The target is ThiF, a bacterial protein of thiamine biosynthesis.

Target sequence: MMDGFDLNSALVCEGIIGDGCGGGRVFFVEDETLKTFDPLTKSSTLLLEGIVDALSVSKKACIITISTKSQEIKYDLSLLQQI

The site spans several strands and nearby loops, including a stretch near the N-terminus, and mixes hydrophobic side chains with acidic residues and serines. The binder is a nanobody, and both chains are numbered sequentially.

Starting binder sequence: EVQLLESGGGLVQAGDSLRLSCAASGRTSSLYSIGWFRQAPGKEREFVAAIIFIGSLTYYADSVKGRFTISRDNAKNTVYLQMNSLKPEDTAIYYCAADSKSLFSLLLGDEPPDYWGQGTQVTVSS

Predicted starting complex, target first:
Amino acid sequence: MMDGFDLNSALVCEGIIGDGCGGGRVFFVEDETLKTFDPLTKSSTLLLEGIVDALSVSKKACIITISTKSQEIKYDLSLLQQI
Amino acid sequence: EVQLLESGGGLVQAGDSLRLSCAASGRTSSLYSIGWFRQAPGKEREFVAAIIFIGSLTYYADSVKGRFTISRDNAKNTVYLQMNSLKPEDTAIYYCAADSKSLFSLLLGDEPPDYWGQGTQVTVSS
């Protein structure tokens, strides 16, 4: 179904409009880096580097959670820093 | 490697519709996105629309929003551009492009796409 064009959907999530921070933006991990894409400005912003062996990324309210092989990383969009 | 083949171009009148197809073959499982660019005579190539395969996220240039729709058929490894309410200023060679390096590189414009099709001519007469 999506197999011809889908490499790893677990490393991308969309911000729900009205759920804290980052509504309408896309959050993703590529090149060991957490990034966000703003479709209104068509620009991307680096949020956090050094994310080795990321398995998934999710967002709830202002908190991005990234699971890796060795740990769980949390990033606060309101503070713009890892917590 | 990936090959992209466009089809569906032609000569139409203002207000008409056309559907372009981009058939992808080869190592298509590595692609993050497919999109459309266009180049009118004497102008630089410009972004038209893109689909990011994760979540079927779609993006459009302001000049085509509400008139053009990008979609895909995974079973056929084909991306479509439905062009409605065509205007003479839509006249251009339309190119399919694909990227395998970065999810949003077709939209960011910071690197050239990895793969291009041969182009298909769309001519809209008044």

Every structure and binding effect here is computed, not measured. Each variant changes the binder's working design, meaning the best one so far.

## L108E

Binder L108, in CDR3, rests against target F37, S43 and S44. Does L108E weaken or strengthen binding?

Prediction: It strengthens binding, and the change is kept. Glutamate trades that packing for hydrogen bonds to the backbone and side chain of target S44, suggesting that this spot suits a polar partner.

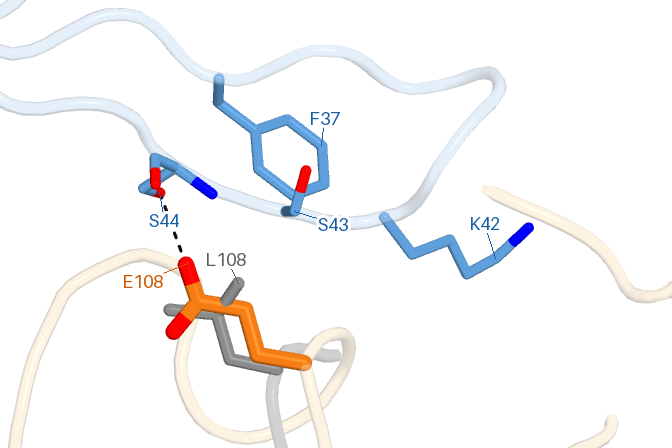
L108E beside target F37, S43 and S44, with the old side chain gray, the new one orange and target residues blue. Dashes in these pictures mark polar contacts in a single prediction; the text goes by what most predictions agree on, which may be fewer bonds.

## L107R

Binder L107, also in CDR3, lies against target F37. Is L107R worth pursuing for binding?

Prediction: No, it binds far worse, so leucine stays. No reliable pose emerges, but a charged side chain is probably a poor replacement for leucine against the phenyl ring.

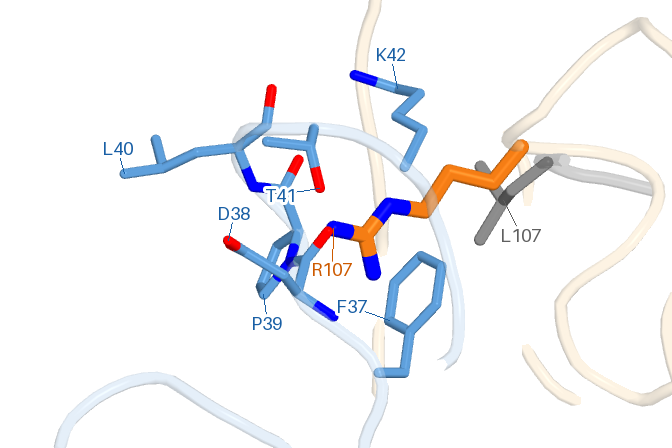
L107R overlaid on the earlier pose, near target F37 and P39.

## E108P

Binder E108 hydrogen-bonds to target S44. What does E108P do to the strength of the complex?

Prediction: It weakens it greatly, and glutamate remains. The variant cannot be placed with confidence. Proline cannot make glutamate's side-chain hydrogen bonds and may also distort CDR3.

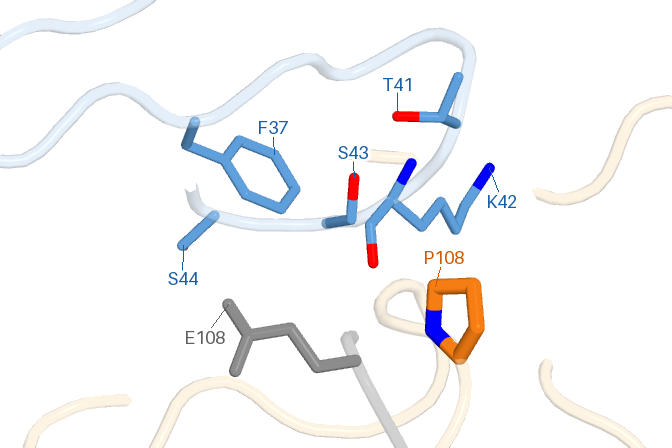
E108P superimposed on the earlier pose, beside target S43 and S44.

## Y59I

In CDR2, binder Y59 contacts target F37 and P39. Does Y59I retain, exceed or fall short of the working design's binding?

Prediction: It falls far short and is dropped. Its binding geometry is uncertain, though the shorter, branched isoleucine plausibly cannot span both target rings as tyrosine does.

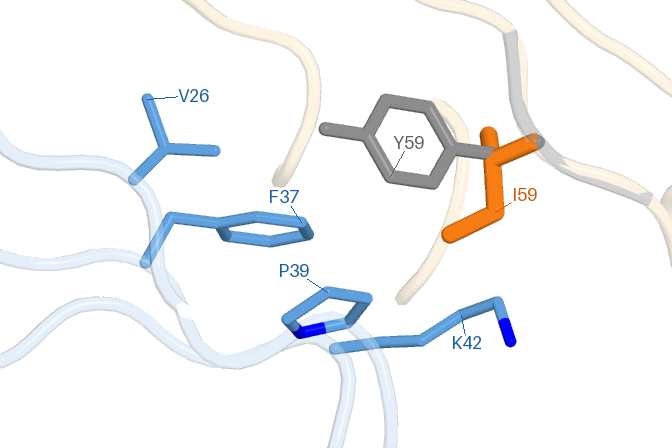
Y59I laid onto the earlier pose, near target F37 and P39.

## L103A

Binder L103, in CDR3, touches target F28, and its backbone hydrogen-bonds to target E30. Does L103A bind less well than the working design?

Prediction: No, it binds better and is carried forward with L108E. Alanine keeps both contacts. Binder Y32 leaves target L7 to touch E30 and hydrogen-bond to D31, binder I54 exchanges target S9 for L11, and binder L57 loses target E14. The smaller side chain may let the loops settle differently.

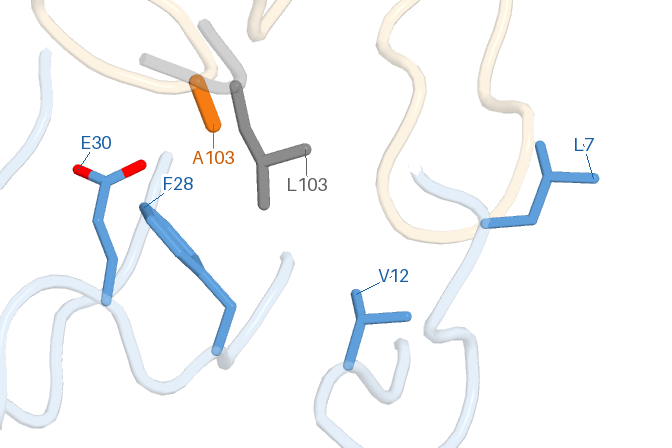
L103A with target L7, V12, F28 and E30.

## F53V

Binder F53, in CDR2, sits against target F5. Does F53V weaken or strengthen binding?

Prediction: It weakens binding sharply, so phenylalanine stays. Valine touches target F5 and L7, but binder I34 loses target F5, and binder E108 loses its bond to the target S44 backbone. The larger ring may be needed to seat the whole interface.

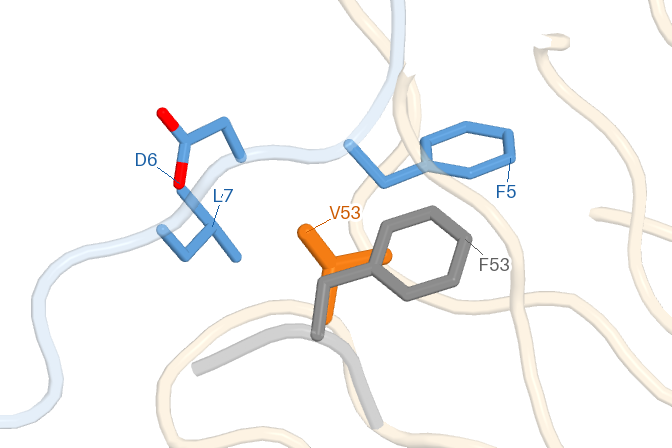
F53V beside target F5, D6 and L7.

## S102R

Binder S102, in CDR3, only grazes target E30. Is S102R worth pursuing for binding?

Prediction: No, it binds much worse and is discarded. Despite the nearby negative charge, no dependable pose results. Arginine may be too bulky for this place in the loop.

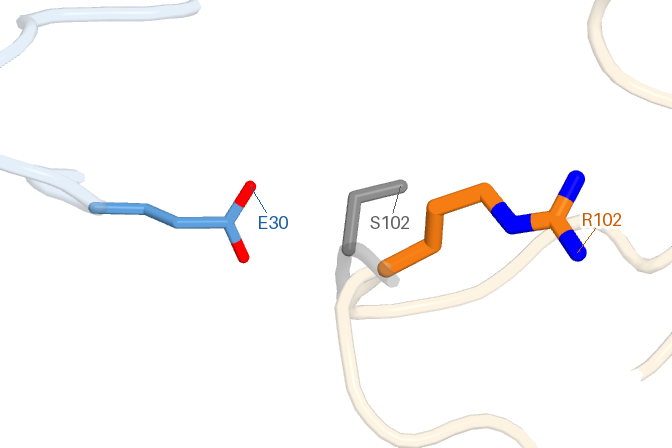
S102R overlaid on the earlier pose, near target E30.

## F104Y

Binder F104, in CDR3, nestles among target V26, F28 and F37. What does F104Y do to the strength of the complex?

Prediction: It weakens it severely and is not kept. The variant's placement is unclear, but the added hydroxyl probably crowds this hydrophobic patch or is buried without a partner.

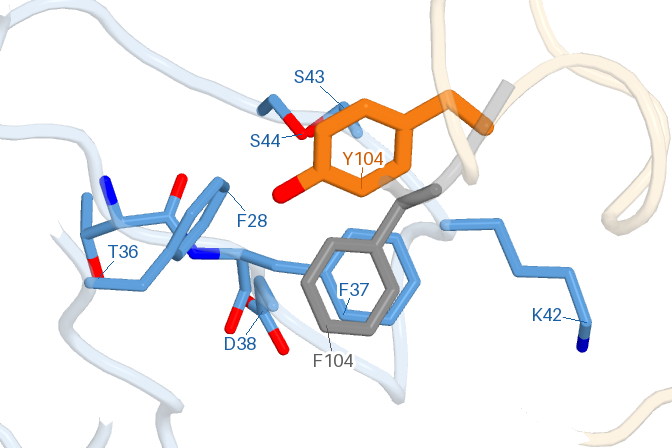
F104Y superimposed on the earlier pose, near target F28, F37 and S44.

## F104W

Binder F104 therefore still meets target V26, F28 and F37. Does F104W retain, exceed or fall short of the working design's binding?

Prediction: It falls far short, and phenylalanine stays. Again there is no trustworthy pose. The failure of both larger aromatics suggests a space closely fitted to a plain phenyl ring.

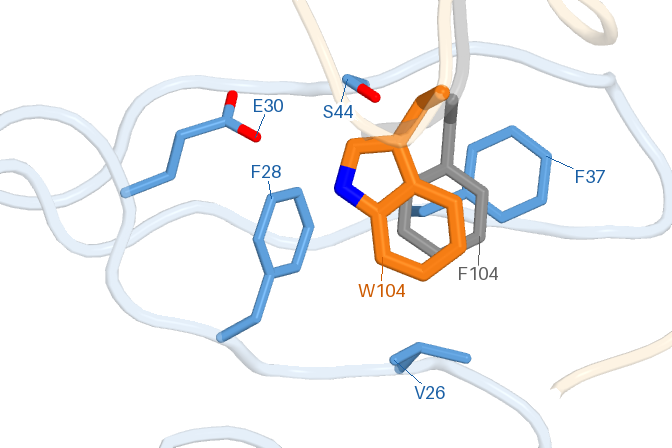
F104W laid onto the earlier pose, among target V26, F28 and F37.

## A103G

Binder A103 touches target F28 and bonds through its backbone to target E30. Does A103G bind less well than the working design?

Prediction: Yes, far less well, so alanine remains. Glycine keeps the hydrogen bond but loses the contact with target F28. Removing the methyl group may also make CDR3 too flexible.

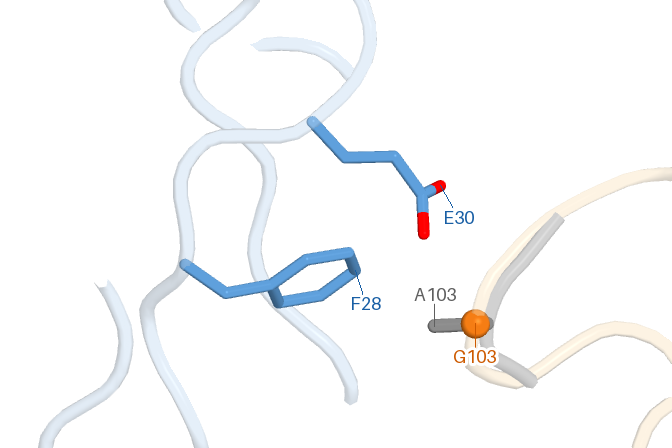
A103G beside target F28 and E30.

## G55E

Binder G55, in CDR2, lightly brushes target S9 and V12. Does G55E weaken or strengthen binding?

Prediction: It weakens binding greatly and is dropped. Glutamate presses against both residues, but binder Y32 loses its bond to target D31, and binder I54 loses target L11. The added bulk may push neighboring contacts apart.

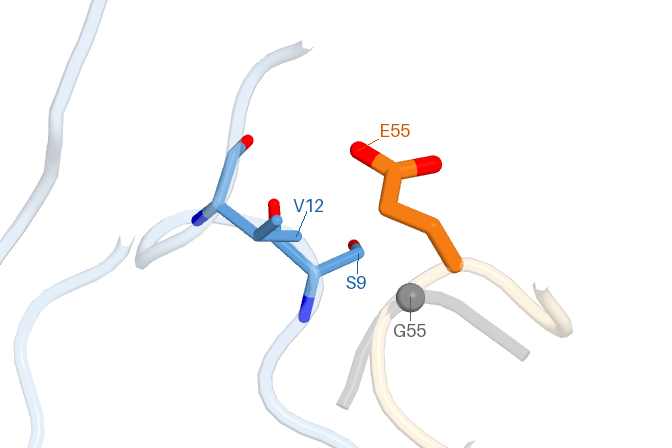
G55E next to target S9 and V12.

## Y32K

Binder Y32, in CDR1, contacts target E30 and hydrogen-bonds to target D31. Is Y32K worth pursuing for binding?

Prediction: Yes, it binds better and joins L108E and L103A in the working design. Lysine still lies against target E30 and forms salt bridges with both acidic residues, so complementary charge is the likely reason. Binder T28 and N77 also gain hydrogen bonds to the target D3 backbone.

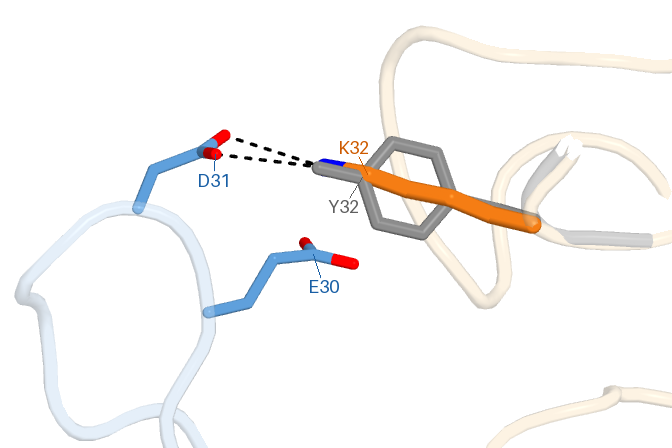
Y32K with target E30 and D31.

## L57F

Binder L57, in CDR2, rests on target V26. What does L57F do to the strength of the complex?

Prediction: Nothing notable, so leucine stays. The ring reaches target V12 and E14 as well as V26. Binder T28 gains a hydrogen bond to target D3, and binder A103 regains a lapsed contact with target F28, but binder Y59 loses target P39. These shifts may cancel out.

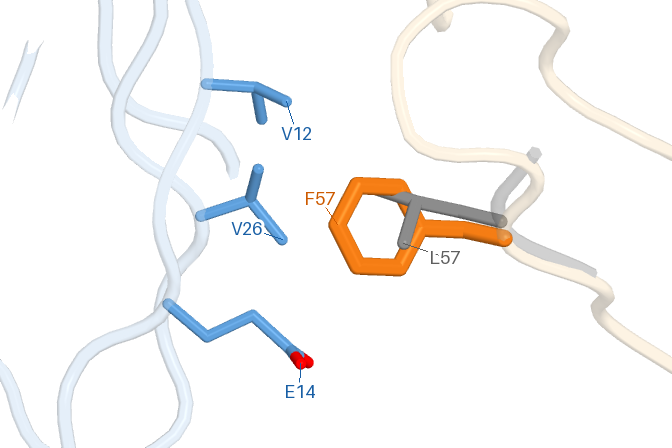
L57F beside target V12, E14 and V26.

## I54Y

Binder I54, in CDR2, lies against target L11 and V12. Does I54Y retain, exceed or fall short of the working design's binding?

Prediction: It falls short and is set aside. Tyrosine touches target L7, V12 and F28 and hydrogen-bonds to target E30. However, it leaves target L11, and binder N77 loses its bond to the target D3 backbone. Accommodating the ring may cost more than its new contacts repay.

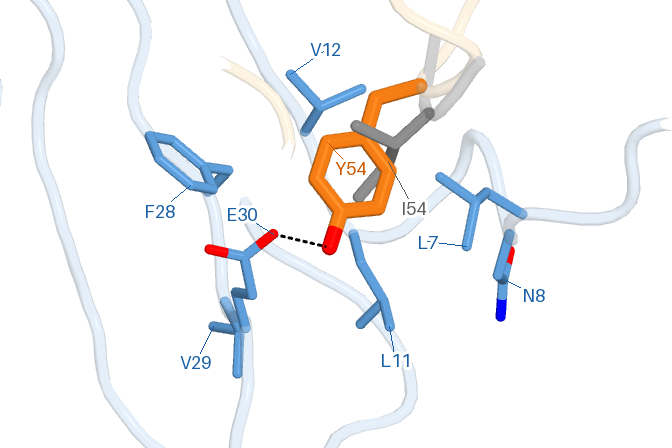
I54Y among target L7, L11, V12, F28 and E30.

## G26N

Binder G26, in CDR1, hardly reaches target D3. Does G26N bind less well than the working design?

Prediction: No, about as well, and glycine is retained. Asparagine also only skims target D3, although binder T28 and the backbone of binder R27 gain hydrogen bonds to it. Such peripheral bonds may add little because water competes for them.

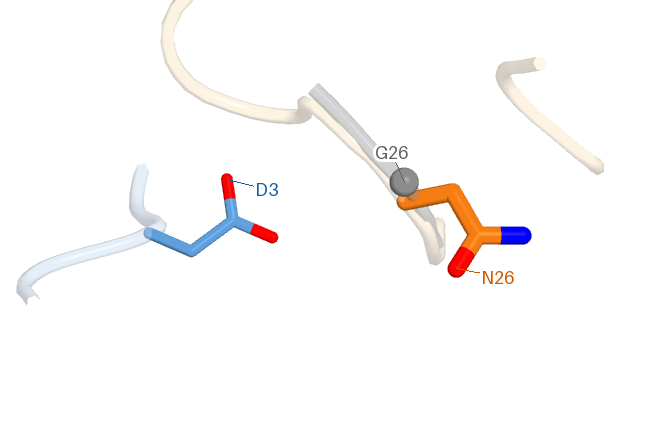
G26N near target D3.

## A103G with K32 present

In the current working design, binder A103's only steady contact is its backbone hydrogen bond to target E30. Does A103G weaken or strengthen binding here?

Prediction: It again weakens binding greatly, and alanine stays. The backbone bond survives, and binder S102 even gains a hydrogen bond to target E30. The contacts do not explain the loss, but extra loop flexibility would fit both glycine results.

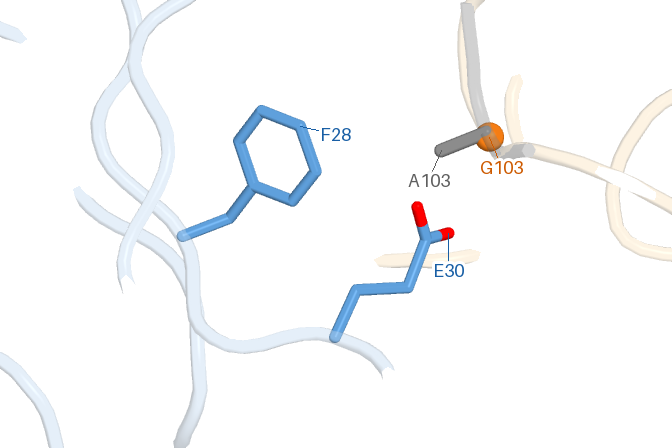
A103G with target F28 and E30.

## I34V

Binder I34, in CDR1, touches target F5. Is I34V worth pursuing for binding?

Prediction: Not for binding, which is essentially unchanged, so isoleucine remains. The shorter valine makes no lasting target contact, suggesting that this touch contributes little.

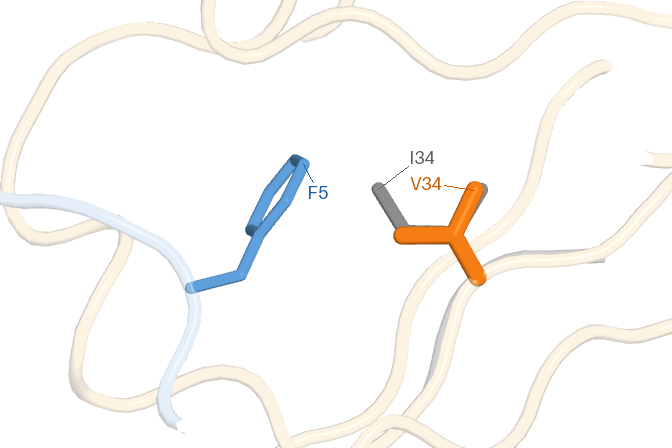
I34V near target F5.

## Which design comes out best?

The best design carries Y32K+L103A+L108E. It is predicted to bind far better than the starting nanobody, with a confidently modelled interface.

Final binder sequence: EVQLLESGGGLVQAGDSLRLSCAASGRTSSLKSIGWFRQAPGKEREFVAAIIFIGSLTYYADSVKGRFTISRDNAKNTVYLQMNSLKPEDTAIYYCAADSKSAFSLLEGDEPPDYWGQGTQVTVSS

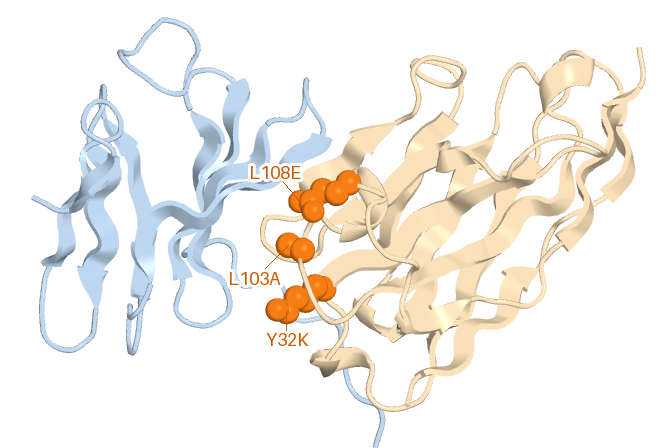
The final complex, with the target pale blue, the binder pale orange and the side chains of Y32K+L103A+L108E as orange spheres.

## What does this target want from a binder?

The predictions favor a closely fitted hydrophobic center: binder F104 against target V26, F28 and F37, supported by binder L107 and Y59, with binder F53's ring on target F5. Around it, they favor matched polar partners: lysine at binder position 32 for target E30 and D31, and glutamate at binder position 108 for target S44. Binder position 103 does best with alanine, which is smaller than leucine and less flexible than glycine.

On the binder, the predictions argue against larger aromatics at 104 or 54, smaller branched residues at 53 or 59, proline at 108, arginine at 102 or 107, and glutamate at 55. Positions 26, 34 and 57 tolerate the changes tried without benefit, and added contacts alone do not ensure stronger predicted binding.